Interface edits in a minibinder against a nicotinate-nucleotide adenylyltransferase

The binder covers a patch of helix, strand and loop on a probable nicotinate-nucleotide adenylyltransferase from Chloroflexota, where nonpolar side chains lie among charged ones. All structures and effects on binding are a prediction model's estimates, presumably reasonable but never measured.

Target sequence: MARVGVFGGTFDPPHLGHMILAAEAADQLALDTVLWMAAPLPPHKADRATTPFQQRTELVRAAISGEPRFEVSTIENERPGPHYTADTLEILRAKYSGDELFCLIGQDSLNDLFGWYEPDRIVAAIDGLGVMARPGERSETDALFARFPALAEKLLPVDAPLLEISSTEIRARVRAGRHYRYYVRDCVAARIEEWRLYR

Starting binder, 85 residues: VALSASESDRFLSSRERRKLRRRARKMSLLRRAARVFRFLRAQDSVRGPEHRERVIKVISELFQAAFDNDLDAMSEQLRELRALL

Modelled complex:
């Protein structure tokens, strides 16, 4: 029986903030594996096209290289869309049927749980919901526990260093020719330069 | 040569050891709160909606304290949760 974390995101690009949060979650929740899952189709287009799935997945693979607890999973992209979290977690539940499954989200995403597609299926499919806390941020936990009582046994706050790093800021820095390399791993920066991303 | 788990513990700083103990205490408080909350939830139909609202408020404040790493506040909310038994 293993403890498996699921860490989804656009990862355009993955950055040190993502690495720190995943590592802290793995340590604090005693995760044996964290599955990094680049979103196959972003929810909507930003002011520019999102980097293609295959390149974002390869950026993640570079970002997590050398960490034995971190793996890339493309299982969400192995079926046609739309790709709802409820569906993905049930697929992962079946694939890891002998293991404990932990979904890892930010505290702001926790506040949005009511609006996710079929959130009762999300709560039912997991053994834990790891929430990466931001000190001083308030969650609507009274409303959450009224709606999803099972969360009182599944919600797991993760205490991670607060970093003001975002993929949006990194992309803006690259476009402007500003320094960004300390915000990502060197191997990720090498891919950004090689593929001339975000120009 | 690998150090034993006991020898590794001796090389942790005082700050690191306190951090690990706080994490363990936080997880213990969360598990204890979840057990009490489950018991109280089983009583919802007998106790009525005002009791349910009070129980939800207390467990919610316990989790807010957990997000803020305020273990003393967590302990206080766990005691209040138990008082609703």
């Amino acid at each position: 029986m293993a403890r498996v974390g699921v860490f989804g995101g656009t990862f355009d690009p993955p950055h040190l903030g993502h690495m720190i949060l995943a590592a802290e979650a793995a340590d604090q929740l005693a995760l044996d594996t964290v599955l990094w899952m680049a979103a196959p189709l972003p929810p909507h287009k930003a002011d520019r096209a999102t980097t293609p799935f295959q390149q974002r997945t390869e950026l993640v693979r570079a970002a997590i290289s050398g960490e034995p607890r971190f793996e890339v999973s493309t299982i969400e992209n192995e079926r046609p869309g739309p790709h709802y979290t409820a569906d993905t977690l049930e697929i992962l539940r079946a694939k890891y049927s002998g293991d404990e499954l932990f979904c890892l989200i930010g505290q702001d995403s926790l506040n949005d749980l009511f609006g996710w597609y079929e959130p009762d299926r999300i709560v039912a499919a997991i053994d834990g919901l790891g929430v990466m806390a931001r000190p001083g941020e308030r969650s609507e936990t009274d409303a959450l526990f009224a709606r999803f009582p099972a969360l009182a046994e599944k919600l797991l706050p993760v205490d991670a260093p607060l970093l003001e790093i975002s993929s949006t800021e990194i992309r803006a820095r690259v476009r402007a020719g500003r320094h960004y390399r300390y915000y990502v791993r060197d191997c990720v920066a090498a891919r950004i330069e090689e593929w001339r991303l975000y120009r | 040569v690998a150090l034993s788990a006991s020898e590794s513990d001796r090389f942790l700083s005082s700050r690191e050891r306190r951090k690990l103990r706080r994490r363990a205490r936080k997880m213990s408080l969360l598990r204890r709160a979840a057990r009490v909350f489950r018991f109280l939830r089983a009583q919802d139909s007998v106790r009525g909606p005002e009791h349910r609202e009070r129980v939800i408020k207390v467990i919610s404040e316990l989790f807010q304290a957990a997000f803020d790493n305020d273990l003393d506040a967590m302990s206080e909310q766990l005691r209040e949760l138990r008082a609703l038994l």

Each round edits the reference, meaning the best binder so far, initially the starting design. Edits carry forward only where stated.

Round 1. Ile56 to Trp with Gln64 to Leu, both in helix 2, ranks far lower. Ile56 lies against target Asp142 and Ala146, while Gln64 hydrogen-bonds to target Thr141 and the Ser139 backbone. The variant has no reliable placement; added bulk or lost hydrogen bonding could be responsible.

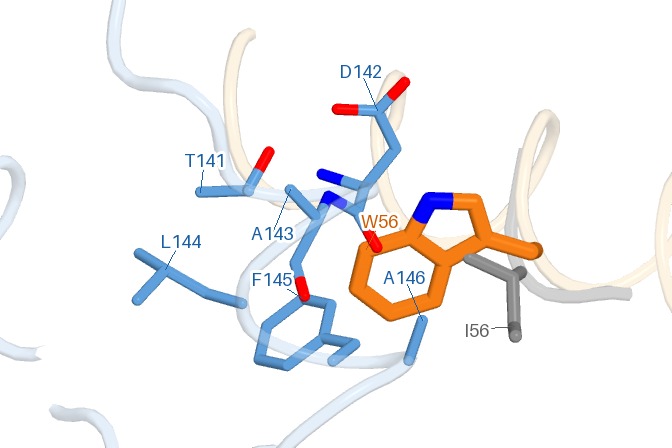
Ile56 to Trp overlaid on the reference pose near target Asp142 and Ala146, with the old side chain gray, the new orange and target residues blue. Only one of the repeated predictions is pictured each time, with dashes for its possible hydrogen bonds; some don't hold up in repeat predictions, and the text doesn't count them.

Round 2. Phe63 to Trp, in helix 2, is predicted to be tolerated, ranking about level. The larger ring keeps target Phe145, Leu155 and Pro157, adds Leu156, and trades packing on Ala152 for a hydrogen bond to its backbone. This nonpolar patch appears to accept either aromatic.

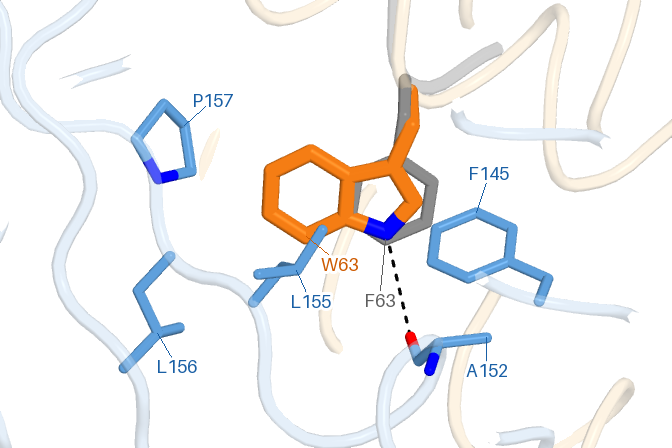
Phe63 to Trp among target Phe145, Ala152, Leu155, Leu156 and Pro157.

Round 3. Phe67 to Ile, in helix 2, scores about level with the reference. Phenylalanine spans target Gln107, Val131, Ala133, Leu155 and Pro157, whereas isoleucine retains only Ala133. Binder Ser60 also loses a hydrogen bond, but new packing by binder Phe37, Arg41 and Ile59 may compensate.

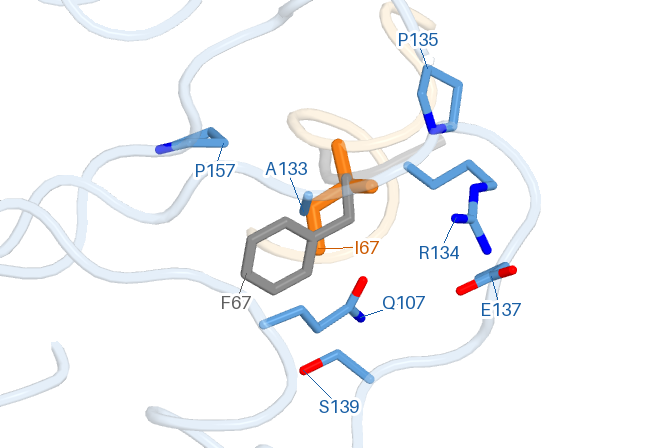
Phe67 to Ile near target Gln107, Ala133 and Pro157.

Round 4. Ala34 to Tyr in helix 1, with Phe63 to Leu, gives a large predicted loss. Ala34 sits against target Glu153, where tyrosine may be too big, and leucine removes the ring beside target Phe145. The variant's placement is uncertain, and neither edit can be singled out.

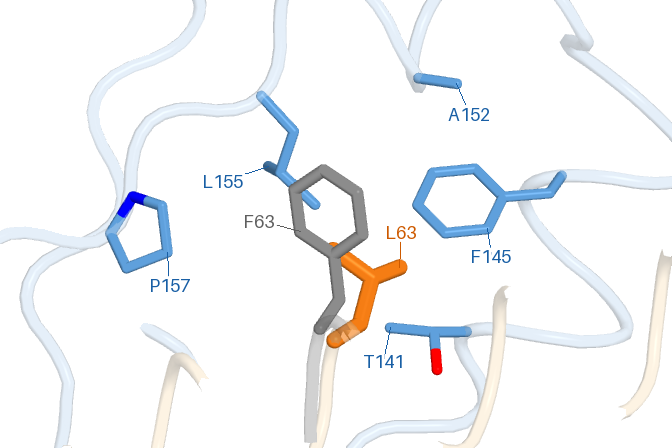
Phe63 to Leu overlaid on the reference pose near target Phe145 and Leu155.

Round 5. Phe63 to Ile alone scores far below the reference. No dependable pose emerges. Since tryptophan is tolerated, the patch around target Phe145 and Pro157 probably needs a broad aromatic face, which a shorter, branched hydrophobe cannot supply.

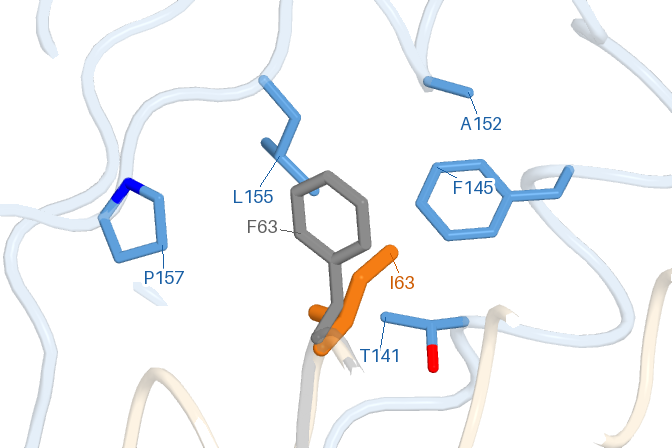
Phe63 to Ile overlaid on the reference pose near target Phe145 and Pro157.

Round 6. Met27 to Arg, in helix 1, underperforms heavily in silico. Methionine only grazes target Leu156, and the variant cannot be placed reliably. A charge may be unwelcome beside that leucine, but so light a contact does not explain the size of the loss.

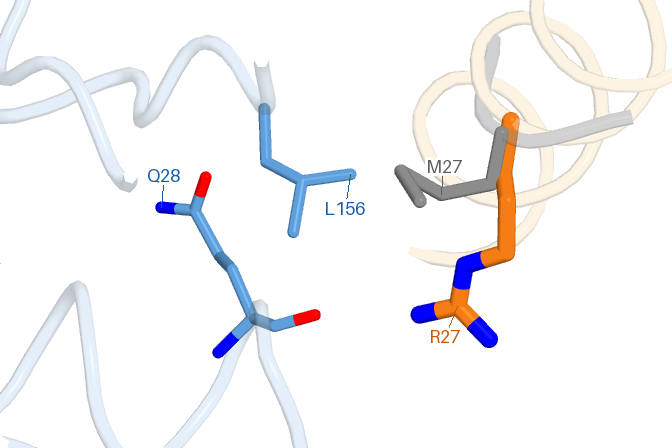
Met27 to Arg overlaid on the reference pose near target Gln28 and Leu156.

Round 7. Ile56 to Phe with Glu61 to Tyr, both in helix 2, is predicted to be very damaging. Tyrosine cannot keep the salt bridge from Glu61 to target Arg138, and phenylalanine may crowd target Asp142 and Ala146. With no settled pose, the contributions remain unresolved.

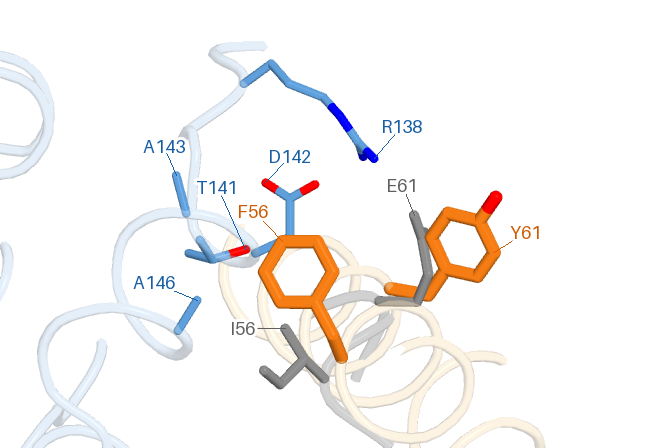
Ile56 to Phe and Glu61 to Tyr overlaid on the reference pose near target Arg138, Asp142 and Ala146.

Round 8. Arg41 to Ile in helix 1, with Phe67 to Tyr, ranks far lower. The first edit shortens a side chain resting on target Pro149; the second adds a hydroxyl to a ring in mostly nonpolar surroundings. Either could explain why no clear binding mode is predicted.

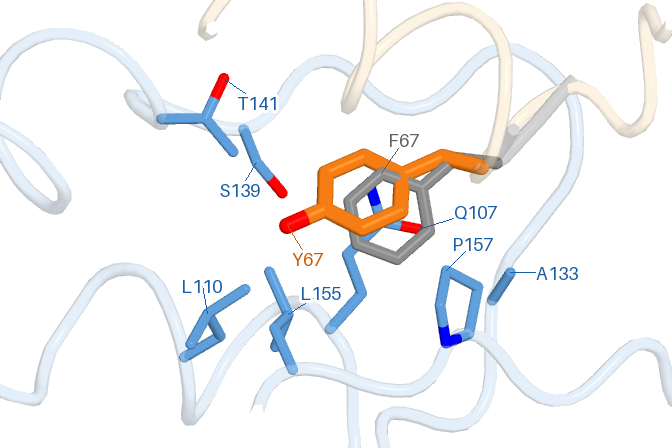
Phe67 to Tyr overlaid on the reference pose near target Leu110, Ala133 and Leu155.

Round 9. Arg23 to Leu in helix 1, with Phe67 to Tyr, brings a large predicted loss. Leucine cannot replace the salt bridge from Arg23 to target Glu24, and the pose is uncertain. The recurring tyrosine is suspect, although it is not tested alone.

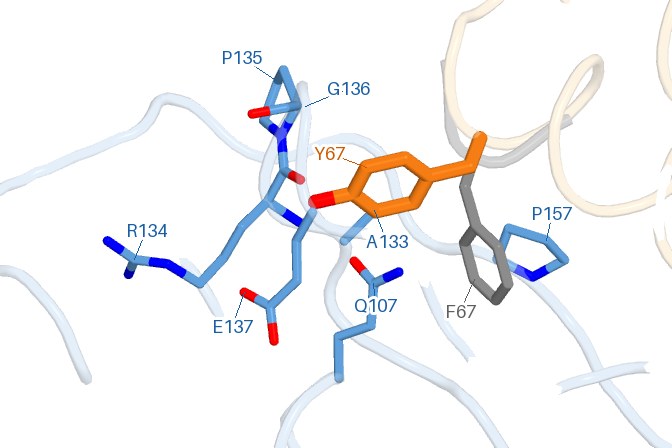
Phe67 to Tyr overlaid on the reference pose near target Gln107, Ala133 and Pro157.

Round 10. Ile56 to Arg leaves the ranking essentially unchanged. Arginine forms a salt bridge with target Asp142 and lies along Phe145 and Ala146, while binder Arg52 loses its hydrogen bond to the target Ala146 backbone. These changes may cancel.

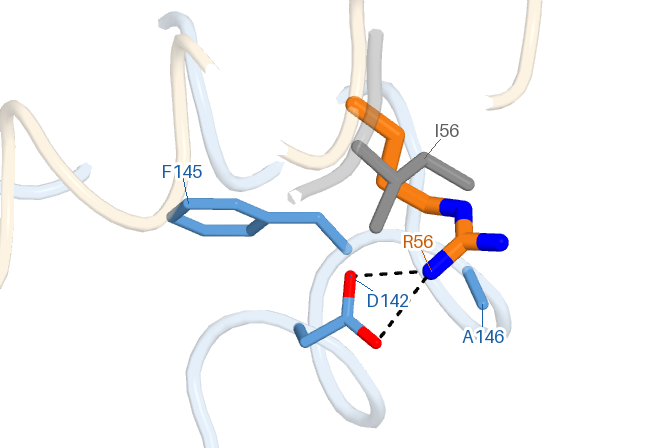
Ile56 to Arg beside target Asp142, Phe145 and Ala146.

Round 11. Lys26 to Gln, in helix 1, scores far below the reference. Lysine only brushes target Pro157 and Asp159, yet the variant lacks a trustworthy pose. Longer-range attraction to Asp159 may matter, but the contacts do not establish this.

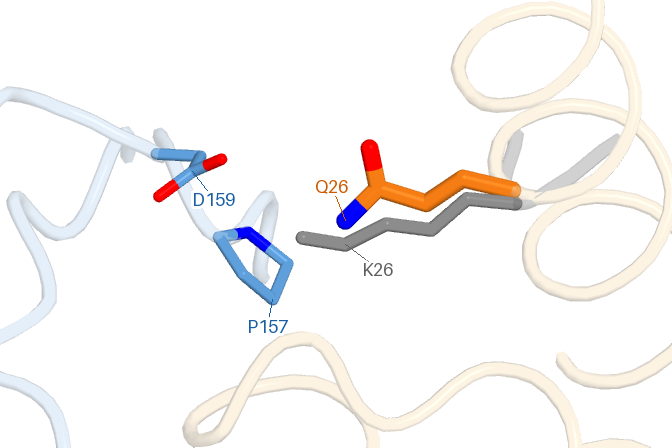
Lys26 to Gln overlaid on the reference pose near target Pro157 and Asp159.

Round 12. Ser60 to Val, in helix 2, is predicted to be severely damaging. Serine fits against target Thr141 and Asp142, hydrogen-bonding to both. Valine removes the hydroxyl and adds branching at this close approach, plausibly explaining the lack of a well-defined complex.

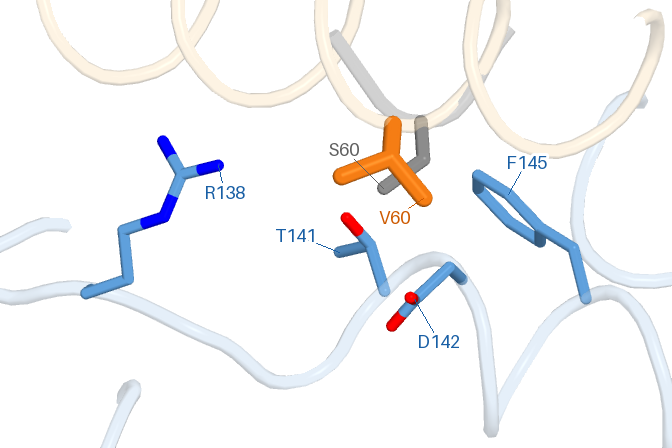
Ser60 to Val overlaid on the reference pose near target Thr141 and Asp142.

Round 13. Glu61 to His with Phe67 to Met ranks about the same as the reference. Histidine gives up the salt bridge to target Arg138 and finds no lasting partner, while methionine keeps the ring's contacts except target Leu155. The bridge seems dispensable, at least in this pairing.

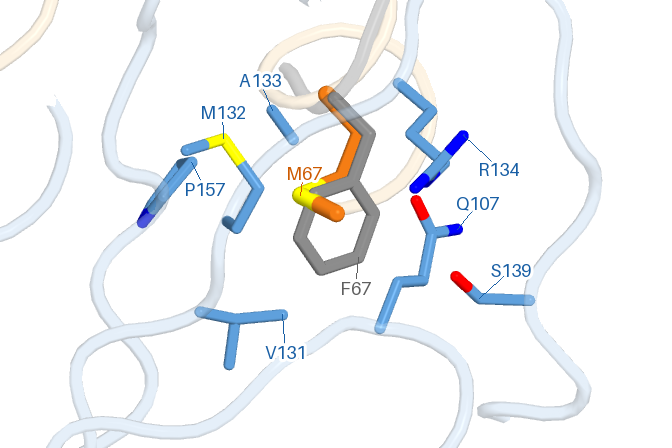
Phe67 to Met among target Gln107, Val131, Ala133 and Pro157.

Round 14. Ile59 to Phe, in helix 2, yields a large predicted gain and becomes the reference. The ring keeps target Phe145 and also reaches Ala152, probably filling the nonpolar patch more completely. Binder Arg23 moves its salt bridge from target Glu24 to Asp159 and hydrogen-bonds to target Gln28 and the Pro157 backbone, which may also help. Binder Arg52 and Ser60 lose some hydrogen bonding.

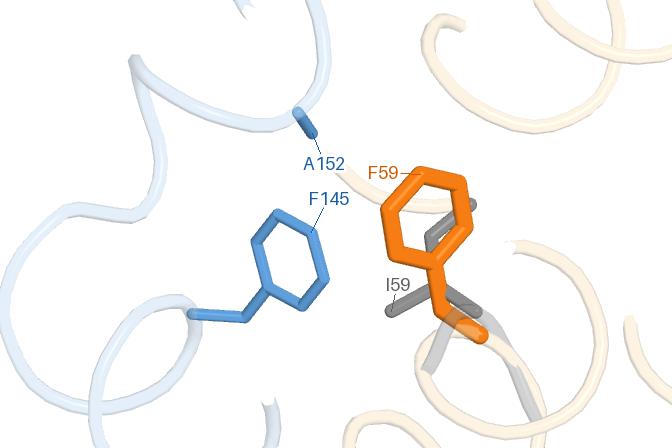
Ile59 to Phe beside target Phe145 and Ala152.

Round 15. Asp9 to Glu in a loop, with Phe67 to Ala, ranks far below the new reference. Position 9 has no persistent target contact in either form. Alanine abandons target Gln107, Leu110 and Val131 and only skims Ala133 and Pro157, making it the likelier cause. Binder Arg23 loses its new polar contacts, although binder Asn69 gains a hydrogen bond to target Asp159.

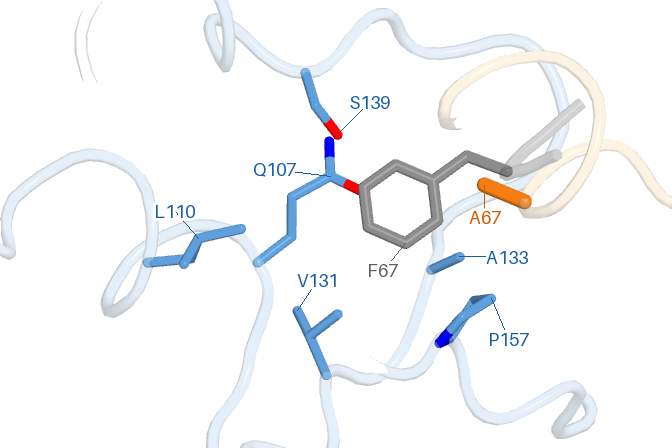
Phe67 to Ala near target Gln107, Leu110, Val131, Ala133 and Pro157.

Round 16. Gln64 to Glu underperforms by a wide margin in silico. Glutamine rests on target Arg138 and hydrogen-bonds to the Ser139 backbone, possibly as a donor, a role glutamate cannot fill. The binder shifts, leaving Glu64 in a salt bridge with target Arg185 but near the like charge of target Glu67. Binder Arg23 and Met27 lose contact with target Pro157.

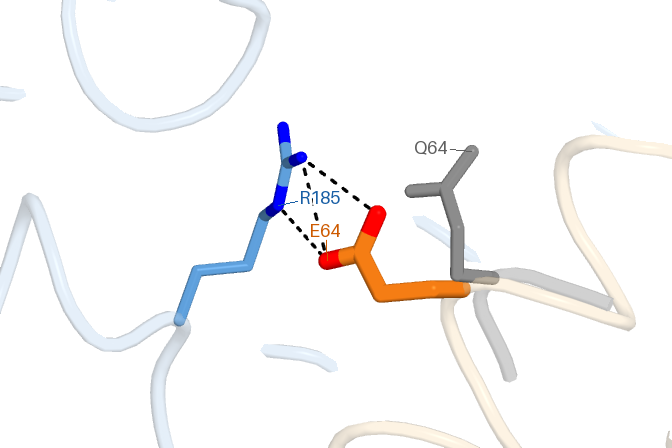
Gln64 to Glu near target Arg185, with the old binder overlaid on the new pose.

Round 17. Phe63 to Trp with Phe67 to Ala ranks higher, and both edits carry forward. Tryptophan retains target Phe145, Leu155 and Pro157, adds Val131 and Thr141, and hydrogen-bonds to the Leu155 backbone. Ala67 merely brushes target Pro157, and binder Arg23 and Asn69 change as in round 15. Neither edit gave a gain in its earlier setting, so they may cooperate, with alanine freeing room near target Val131 for the larger ring. Binder Phe59, absent in round 2, could also matter.

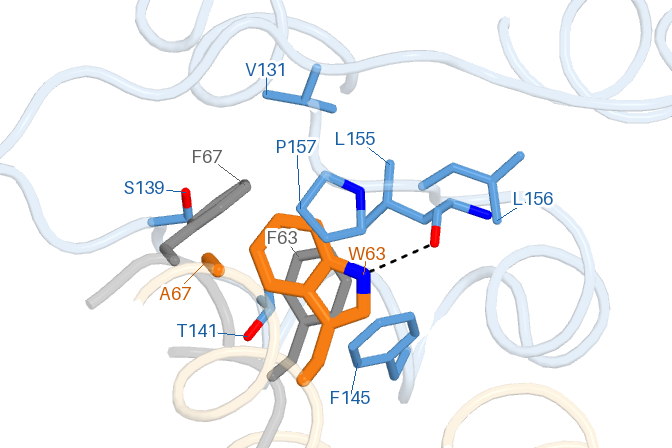
Phe63 to Trp and Phe67 to Ala among target Val131, Thr141, Phe145, Leu155 and Pro157.

Round 18. Ser60 to Met produces a large predicted loss. Serine hydrogen-bonds to the side chain and backbone of target Asp142, whereas the variant has no convincing placement. As with valine, a larger nonpolar residue seems ill suited to this tight polar contact.

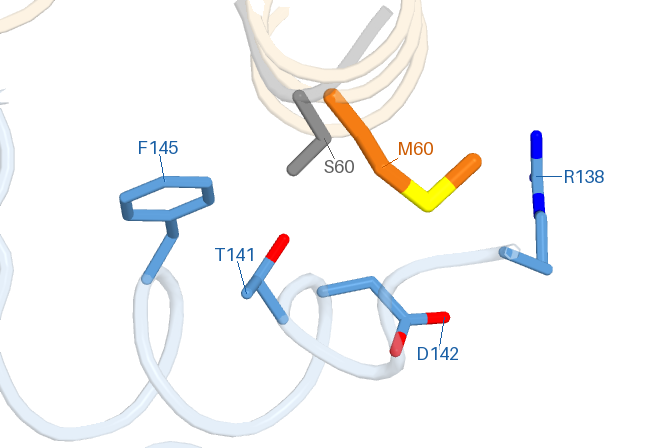
Ser60 to Met near target Arg138, Thr141, Asp142 and Phe145.

The best design is that of round 17, carrying Ile59 to Phe, Phe63 to Trp and Phe67 to Ala. It ranks far above the start, and its interface is predicted with confidence.

Final sequence: VALSASESDRFLSSRERRKLRRRARKMSLLRRAARVFRFLRAQDSVRGPEHRERVIKVFSELWQAAADNDLDAMSEQLRELRALL

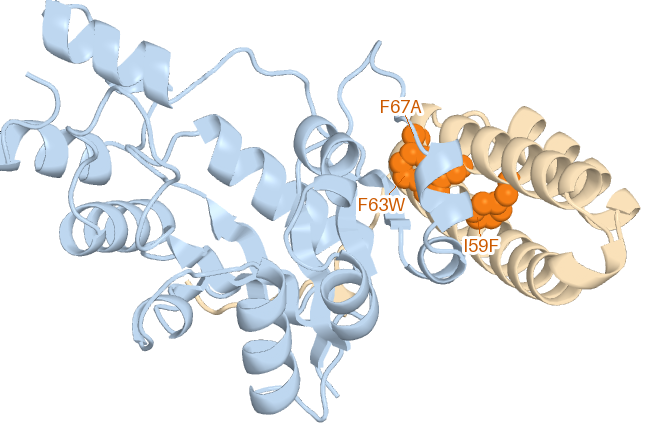
The final complex, with the target pale blue, the binder pale orange and side chains that differ from the start as orange spheres.

The predictions favor aromatic residues at binder positions 59 and 63, covering target Phe145, Ala152, Leu155 and Pro157. Beside Phe63, position 67 accepts phenylalanine, isoleucine or methionine, while alanine is favored only alongside Trp63. At the polar edge, they favor a small hydrogen-bonding serine at 60 and a neutral amide at 64. Position 56 accepts isoleucine or arginine, and helix 1 fares best keeping Lys26 and Met27.

The predictions disfavor an aliphatic residue at 63, larger nonpolar residues at 60, a negative charge at 64, glutamine at 26 and arginine at 27. Aromatics at 56 and tyrosine at 67 also warrant caution, although that evidence comes only from paired edits.